# Design review: a minibinder for a SocA-like Panacea domain protein

The target is a bacterial antitoxin SocA-like Panacea domain-containing protein, possibly a single domain of it.

Target sequence: MTDVGELARYLLFLFKEQMENVAEEEFDVTPMKLQKLLYYCQGYSLALTGRPMFDEEIEAWQYGPVVPSVYREYKKYGGGSIPLRVIGDEHDVDGADASIARLVVREKGCMSGISLAVTTHGEAPWRDAYEGRYSNRVVSHESLKAFFDAELQQTEMCDEDEDALWMSVGEPLSDMDWEELLAKV

Its site spans helices and loops. The target offers nonpolar and aromatic side chains, including M32, W61, Y63, Y71, I114 and W178, alongside basic R72, K75 and R133 and acidic D28.

The starting binder, 66 residues long: SSPDEQVAAILEALRNGELTAEEAQQQVREVYEAAGLEGDQLLFDEAFALDSVRDTARELEREARR

Predicted complex (target, then binder):
Amino acid sequence: MTDVGELARYLLFLFKEQMENVAEEEFDVTPMKLQKLLYYCQGYSLALTGRPMFDEEIEAWQYGPVVPSVYREYKKYGGGSIPLRVIGDEHDVDGADASIARLVVREKGCMSGISLAVTTHGEAPWRDAYEGRYSNRVVSHESLKAFFDAELQQTEMCDEDEDALWMSVGEPLSDMDWEELLAKV
Amino acid sequence: SSPDEQVAAILEALRNGELTAEEAQQQVREVYEAAGLEGDQLLFDEAFALDSVRDTARELEREARR
Repeated sequence: MTDVGELARYLLFLFKEQMENVAEEEFDVTPMKLQKLLYYCQGYSLALTGRPMFDEEIEAWQYGPVVPSVYREYKKYGGGSIPLRVIGDEHDVDGADASIARLVVREKGCMSGISLAVTTHGEAPWRDAYEGRYSNRVVSHESLKAFFDAELQQTEMCDEDEDALWMSVGEPLSDMDWEELLAKV
Repeated sequence: SSPDEQVAAILEALRNGELTAEEAQQQVREVYEAAGLEGDQLLFDEAFALDSVRDTARELEREARR
């Protein structure tokens, strides 16, 4: 079990590491994007290991899943990039948790916050938990595991498709925009 | 109108060239200030709208360079 604050810092460290190798401005992380990455970490952990990565509950908010304690820590950056200069190189995330976090950043890290929000709106864990603005219903471990088990079965050849998935991730903003999100509320 | 509807109008004005990115961001902040910034969820909604302005502006810049 990993402390969710340490996981958040580790995800940011992984972005810092990737920025040094890719140098893409769109490969940044905002407070909202960080929340989506935490959701994917938990879902993959439940599917791959049978255990949650962290104890904190994920809530279904209008613009996707959120871990409120982590949001409170990072909300000061608003809609802007979290400054990577504040992220140290020492992290207390290892083993399967570290491997899953790296997978999540690799597969989802180039997607925009809007793209991730639209994606999570189409996924059963968020969709089945969401009951309207401010309801704050919990995204259950059972729903996460069921959804991500099915996703992994569809991608059991993922090692051979890993580069292809990375290259196809991140649809243009014009295809997944604000109007599409409003249609789902 | 709701904050969501006001943000949609701001984003459309940005895409139509009626607002700069800086002007759109300021108008988004004004929408949520008028709605009352109470609770983490409203702050999250504002942050998401600001992020959407940023993403839209980046896309418009890429289209202009083509």

The binder meets the site through its first and third helices. Each variant makes one swap in the best design so far, called the incumbent. All structures and outcomes here are predictions, untested by experiment.

1. A8Q changes a first-helix alanine that only grazes target W178 and L182. Per the model, the swap probably leaves affinity about the same, and the starting design remains the incumbent. Glutamine rests more fully against those residues, and binder R15 gains a salt bridge to target D175. The added contacts apparently bring little net benefit.

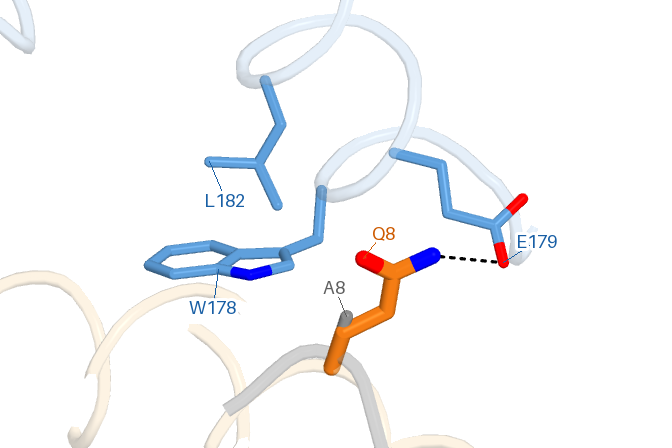
A8Q beside target W178, E179 and L182, with the old side chain in gray, the new one in orange and target residues in blue. Dashes in these pictures mark polar contacts in a single prediction; the text goes by what most predictions agree on, which may be fewer bonds.

2. L43E replaces a third-helix leucine that has a backbone hydrogen bond with target Y71. Judged against the incumbent, this variant's predicted hold is firmer, and the swap is kept. Glutamate lies against target K75 and forms a salt bridge with it, a charge pairing that likely explains the gain. Farther along, binder D51 and R54 pick up contacts around target G79 and G80, while R54 loses its hydrogen bond to target S81.

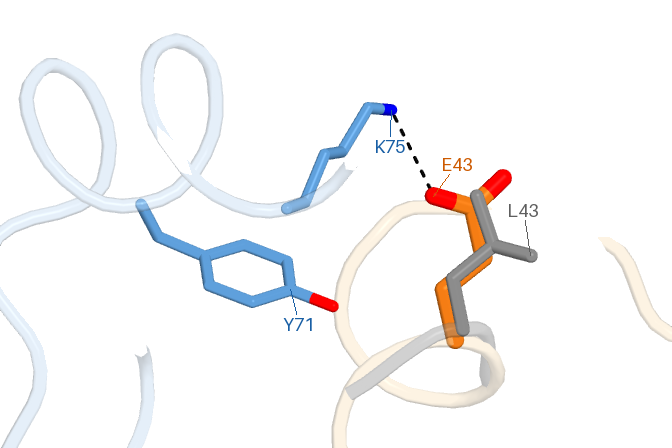
L43E with target Y71 and K75.

3. F44A removes a third-helix ring nestled among target M32, W61, Y63, V66 and Y71. Modelled in the complex, the variant seems a weaker binder and is set aside. Alanine still touches target W61 and Y71 and keeps a backbone hydrogen bond with the latter, but reaches none of the others. It probably leaves a hydrophobic pocket underfilled.

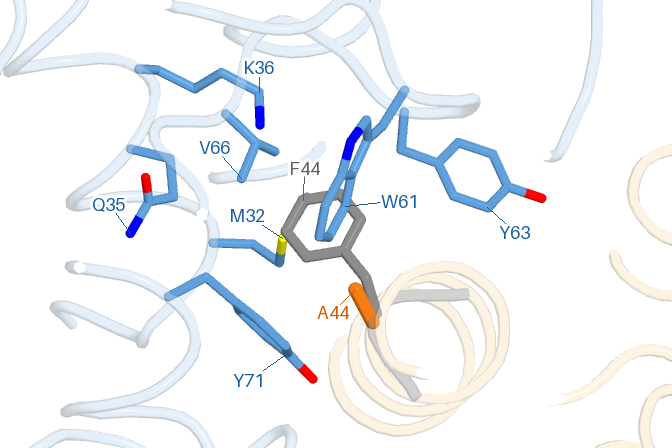
F44A among target M32, Q35, K36, W61, Y63, V66 and Y71.

4. D51P replaces a third-helix aspartate that touches target G79 and I114. Introducing it sharply lowers predicted affinity, so the incumbent stands. Proline only brushes G79, and the whole binder shifts, with its Q41 losing hold of target Y134. Proline lacks the amide hydrogen needed within a helix, so it likely distorts the main binding element.

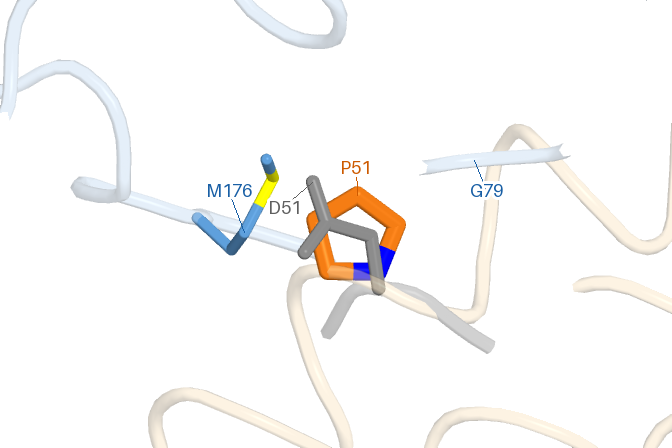
D51P near target G79 and M176, with the old binder laid onto the new pose.

5. D45T alters a third-helix aspartate that lies against target Y63 and pairs with target R133. The model indicates that the swap probably lowers affinity, and it is dropped. Threonine keeps the Y63 contact but loses the salt bridge and makes no polar bond in its place. That uncompensated loss, perhaps with the poor helix fit of a beta-branched residue, may account for the decline.

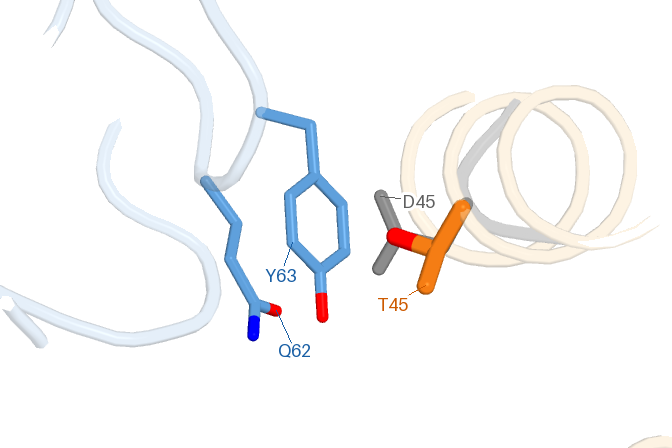
D45T with target Q62 and Y63, the old binder superposed on the new pose.

6. D4E lengthens a first-helix acid that hydrogen-bonds to target Y63 and forms a salt bridge with target R133. Compared with the incumbent, its computed hold is firmer, and it is carried forward with L43E. Glutamate retains the salt bridge and hydrogen-bonds to target Q62 instead of Y63. The extra methylene may let the carboxylate meet these loop residues with better geometry.

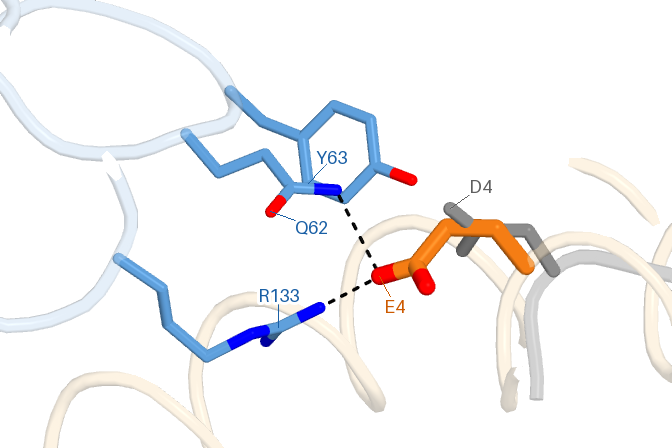
D4E with target Q62, Y63 and R133.

7. D40E lengthens a third-helix acid that sits against target W61, Y71 and R72 and forms salt bridges with R72 and K75. In the modelled complex, this variant appears a far weaker binder and is discarded. Glutamate keeps W61 and the R72 pairing but loses Y71 and K75. Since the charge is unchanged, the likely problem is a side chain too long for this spot.

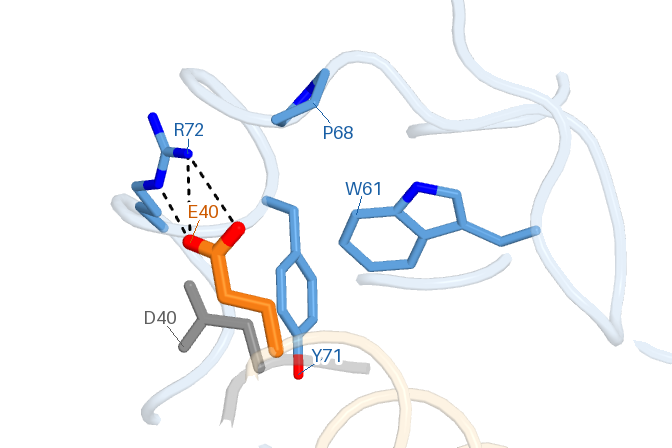
D40E with target W61, P68, Y71 and R72, the old binder laid onto the new pose.

8. D40Y puts an aromatic ring in place of the same aspartate, the partner of target R72 and K75. Introducing it is predicted to lower affinity greatly, and the aspartate stays. The binder cannot be placed reliably, so no new contacts can be described. A bulky, neutral ring plausibly crowds the site while forfeiting the charge pairing.

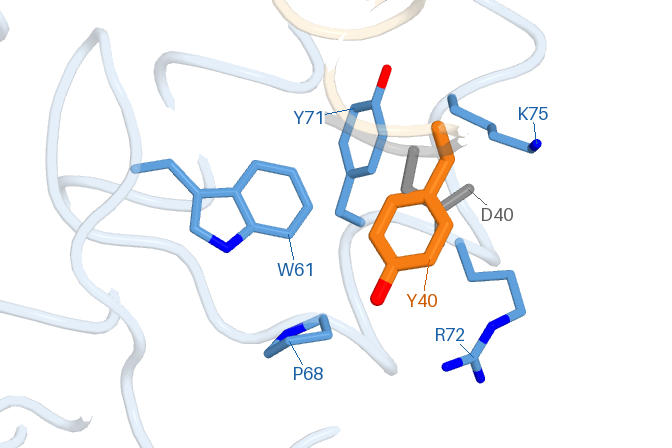
D40Y with target W61, P68, Y71, R72 and K75.

9. D40V tries a compact nonpolar residue where the aspartate meets target W61, Y71, R72 and K75. Per the model, affinity probably falls steeply, leaving the incumbent in place. Again the binding arrangement is too uncertain to interpret. Valine is close to aspartate in size, which suggests that compactness is insufficient without a polar group for the target's basic residues.

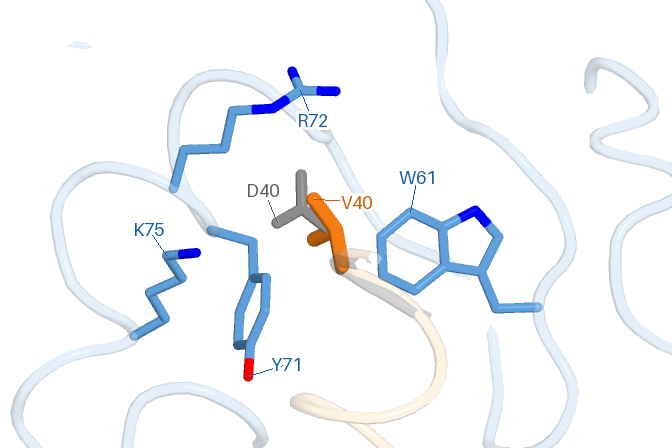
D40V with target W61, Y71, R72 and K75.

10. D51E extends the aspartate lying beside target G79 and I114. Against the incumbent, the variant's predicted hold is firmer, and the swap joins L43E and D4E. Glutamate preserves those contacts and also touches and hydrogen-bonds to target T30, although binder R54 lets go of target G79 and G80. The longer, flexible chain probably helps by bringing an acceptor within reach of the threonine.

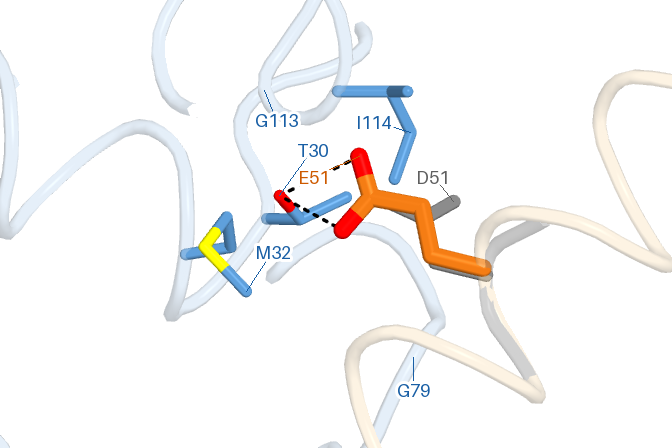
D51E with target T30, M32, G79, G113 and I114, the old binder superposed on the new pose.

11. F48Y adds a hydroxyl to a third-helix ring surrounded by target M32, Y63, I114, A117, W178 and L181. As modelled, the variant seems about equal as a binder, so phenylalanine stays. Tyrosine loses contact with W178 and L181 but keeps the rest. The retained aromatic ring likely supplies most of what this pocket needs.

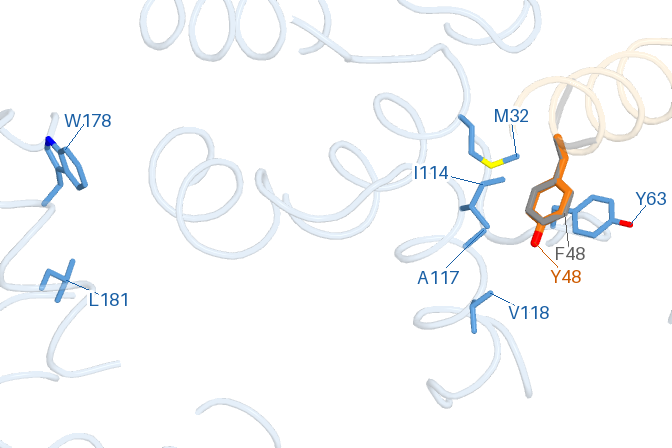
F48Y among target M32, Y63, I114, A117, V118, W178 and L181.

12. D45N neutralizes the aspartate that now touches target Q62 and Y63 and pairs with target R133. Introducing it keeps predicted affinity roughly level, and the incumbent is unchanged. Asparagine gives up the salt bridge, but stays against Q62 and Y63 and adds a hydrogen bond to Q62. Read alongside D45T, this suggests that the charge is dispensable when the shape is preserved and another polar bond forms.

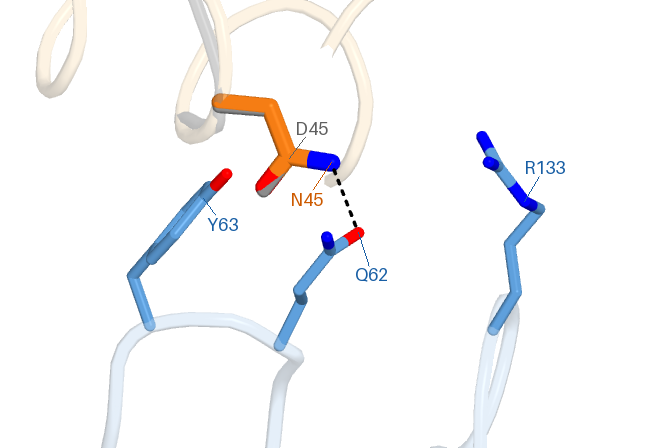
D45N with target Q62, Y63 and R133.

13. Q41M replaces a third-helix glutamine that leans on target W61 and Y134 and hydrogen-bonds to target N136 and the Y134 backbone. According to the model, the swap probably makes little difference to affinity, and it is not adopted. Methionine touches the same residues without the hydrogen bonds, while binder R54 gains one to target S81. Nonpolar contact with the aromatic rings may offset the lost polar bonds.

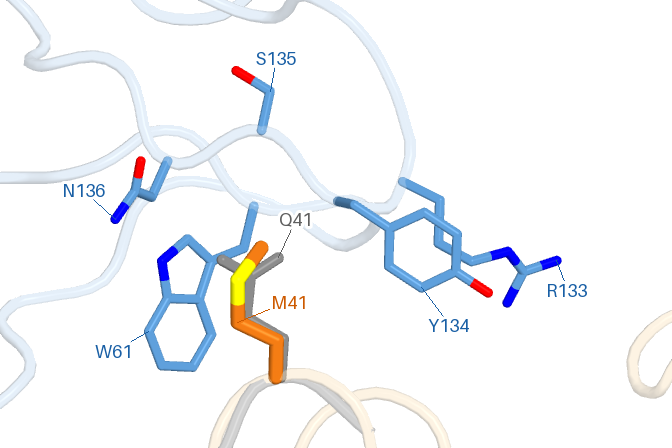
Q41M with target W61, R133, Y134, S135 and N136.

14. D40N substitutes an amide for the carboxylate paired with target R72 and K75. Judged against the incumbent, its computed hold is looser, so aspartate is retained. Asparagine still fits against target W61, Y71 and R72 and hydrogen-bonds to K75, but the salt bridges are gone. The penalty is milder than for the other swaps here, suggesting that shape and charge both contribute.

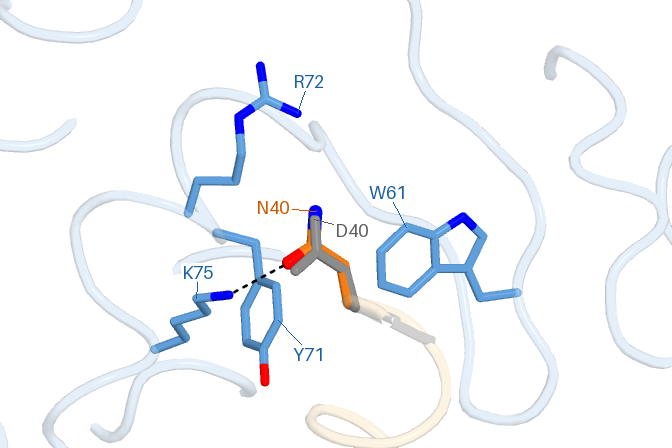
D40N with target W61, Y71, R72 and K75.

15. E51W exchanges the glutamate that hydrogen-bonds to target T30 and touches target G79 and I114. Modelled with the target, the variant looks a much weaker binder and is rejected. Tryptophan contacts target T30, M32 and G79 but loses I114 and the hydrogen bond. Its large, rigid ring probably suits this partly polar patch less well than a flexible acid does.

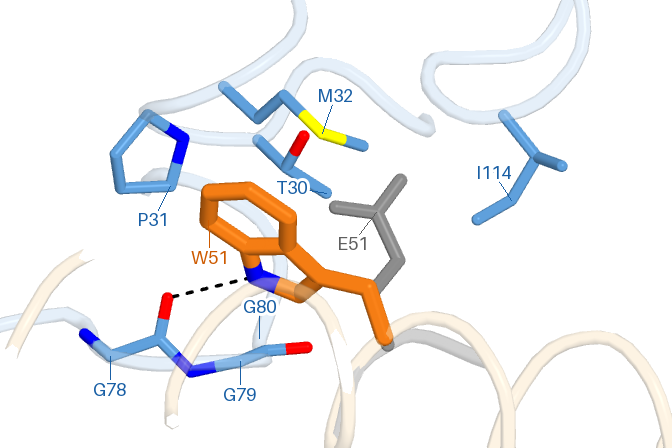
E51W with target T30, P31, M32, G78, G79, G80 and I114.

16. F48N places a small amide where phenylalanine meets target M32, Y63, I114, A117, W178 and L181. Introducing it is expected to cut affinity sharply, and the incumbent stands. Asparagine reaches only M32 and Y63, and binder E51 also loses contact with target I114. The likely cost is an underfilled hydrophobic pocket with a polar group inside it.

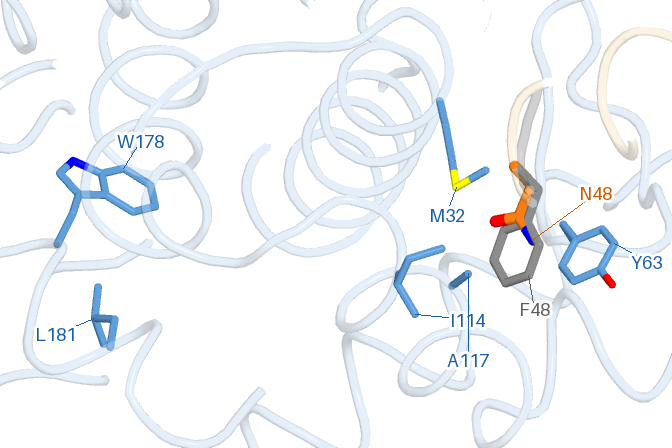
F48N among target M32, Y63, I114, A117, W178 and L181.

The best design overall carries D4E, L43E and D51E. It is predicted to bind far better than the starting design, and its interface is modelled with confidence.

Final sequence: SSPEEQVAAILEALRNGELTAEEAQQQVREVYEAAGLEGDQLEFDEAFALESVRDTARELEREARR

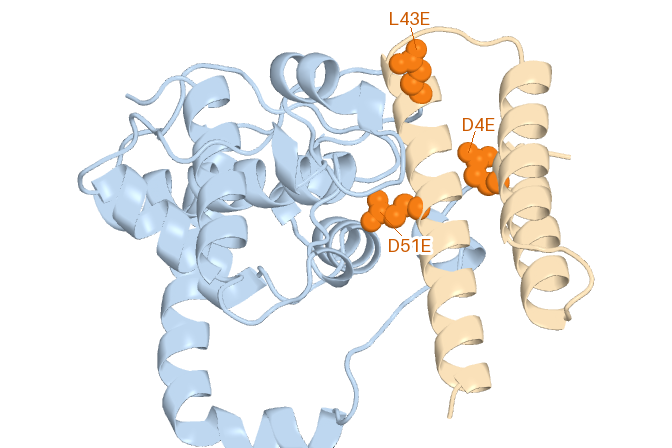
The final complex, with the target in pale blue, the binder in pale orange and the side chains that differ from the start as orange spheres.

For this target, the predictions favor an unbroken third helix with an aromatic core flanked by acids. Binder F44 fills the pocket around target W61, Y63 and Y71, and binder F48 the one around target M32, I114 and A117, where tyrosine also serves. Binder position 40 is the most exacting of those tried, preferring aspartate's short reach and negative charge opposite target R72 and K75.

Glutamate is favored at binder position 43 for target K75, at 51 for target T30, and at 4 for target Q62 and R133, so acid length needs choosing site by site. There is more latitude at binder position 45 (aspartate or asparagine), 41 (glutamine or methionine) and 8 (alanine or glutamine). The predictions argue against small residues at 44 or 48, replacing the aspartate at 40, threonine at 45, and proline or tryptophan at 51.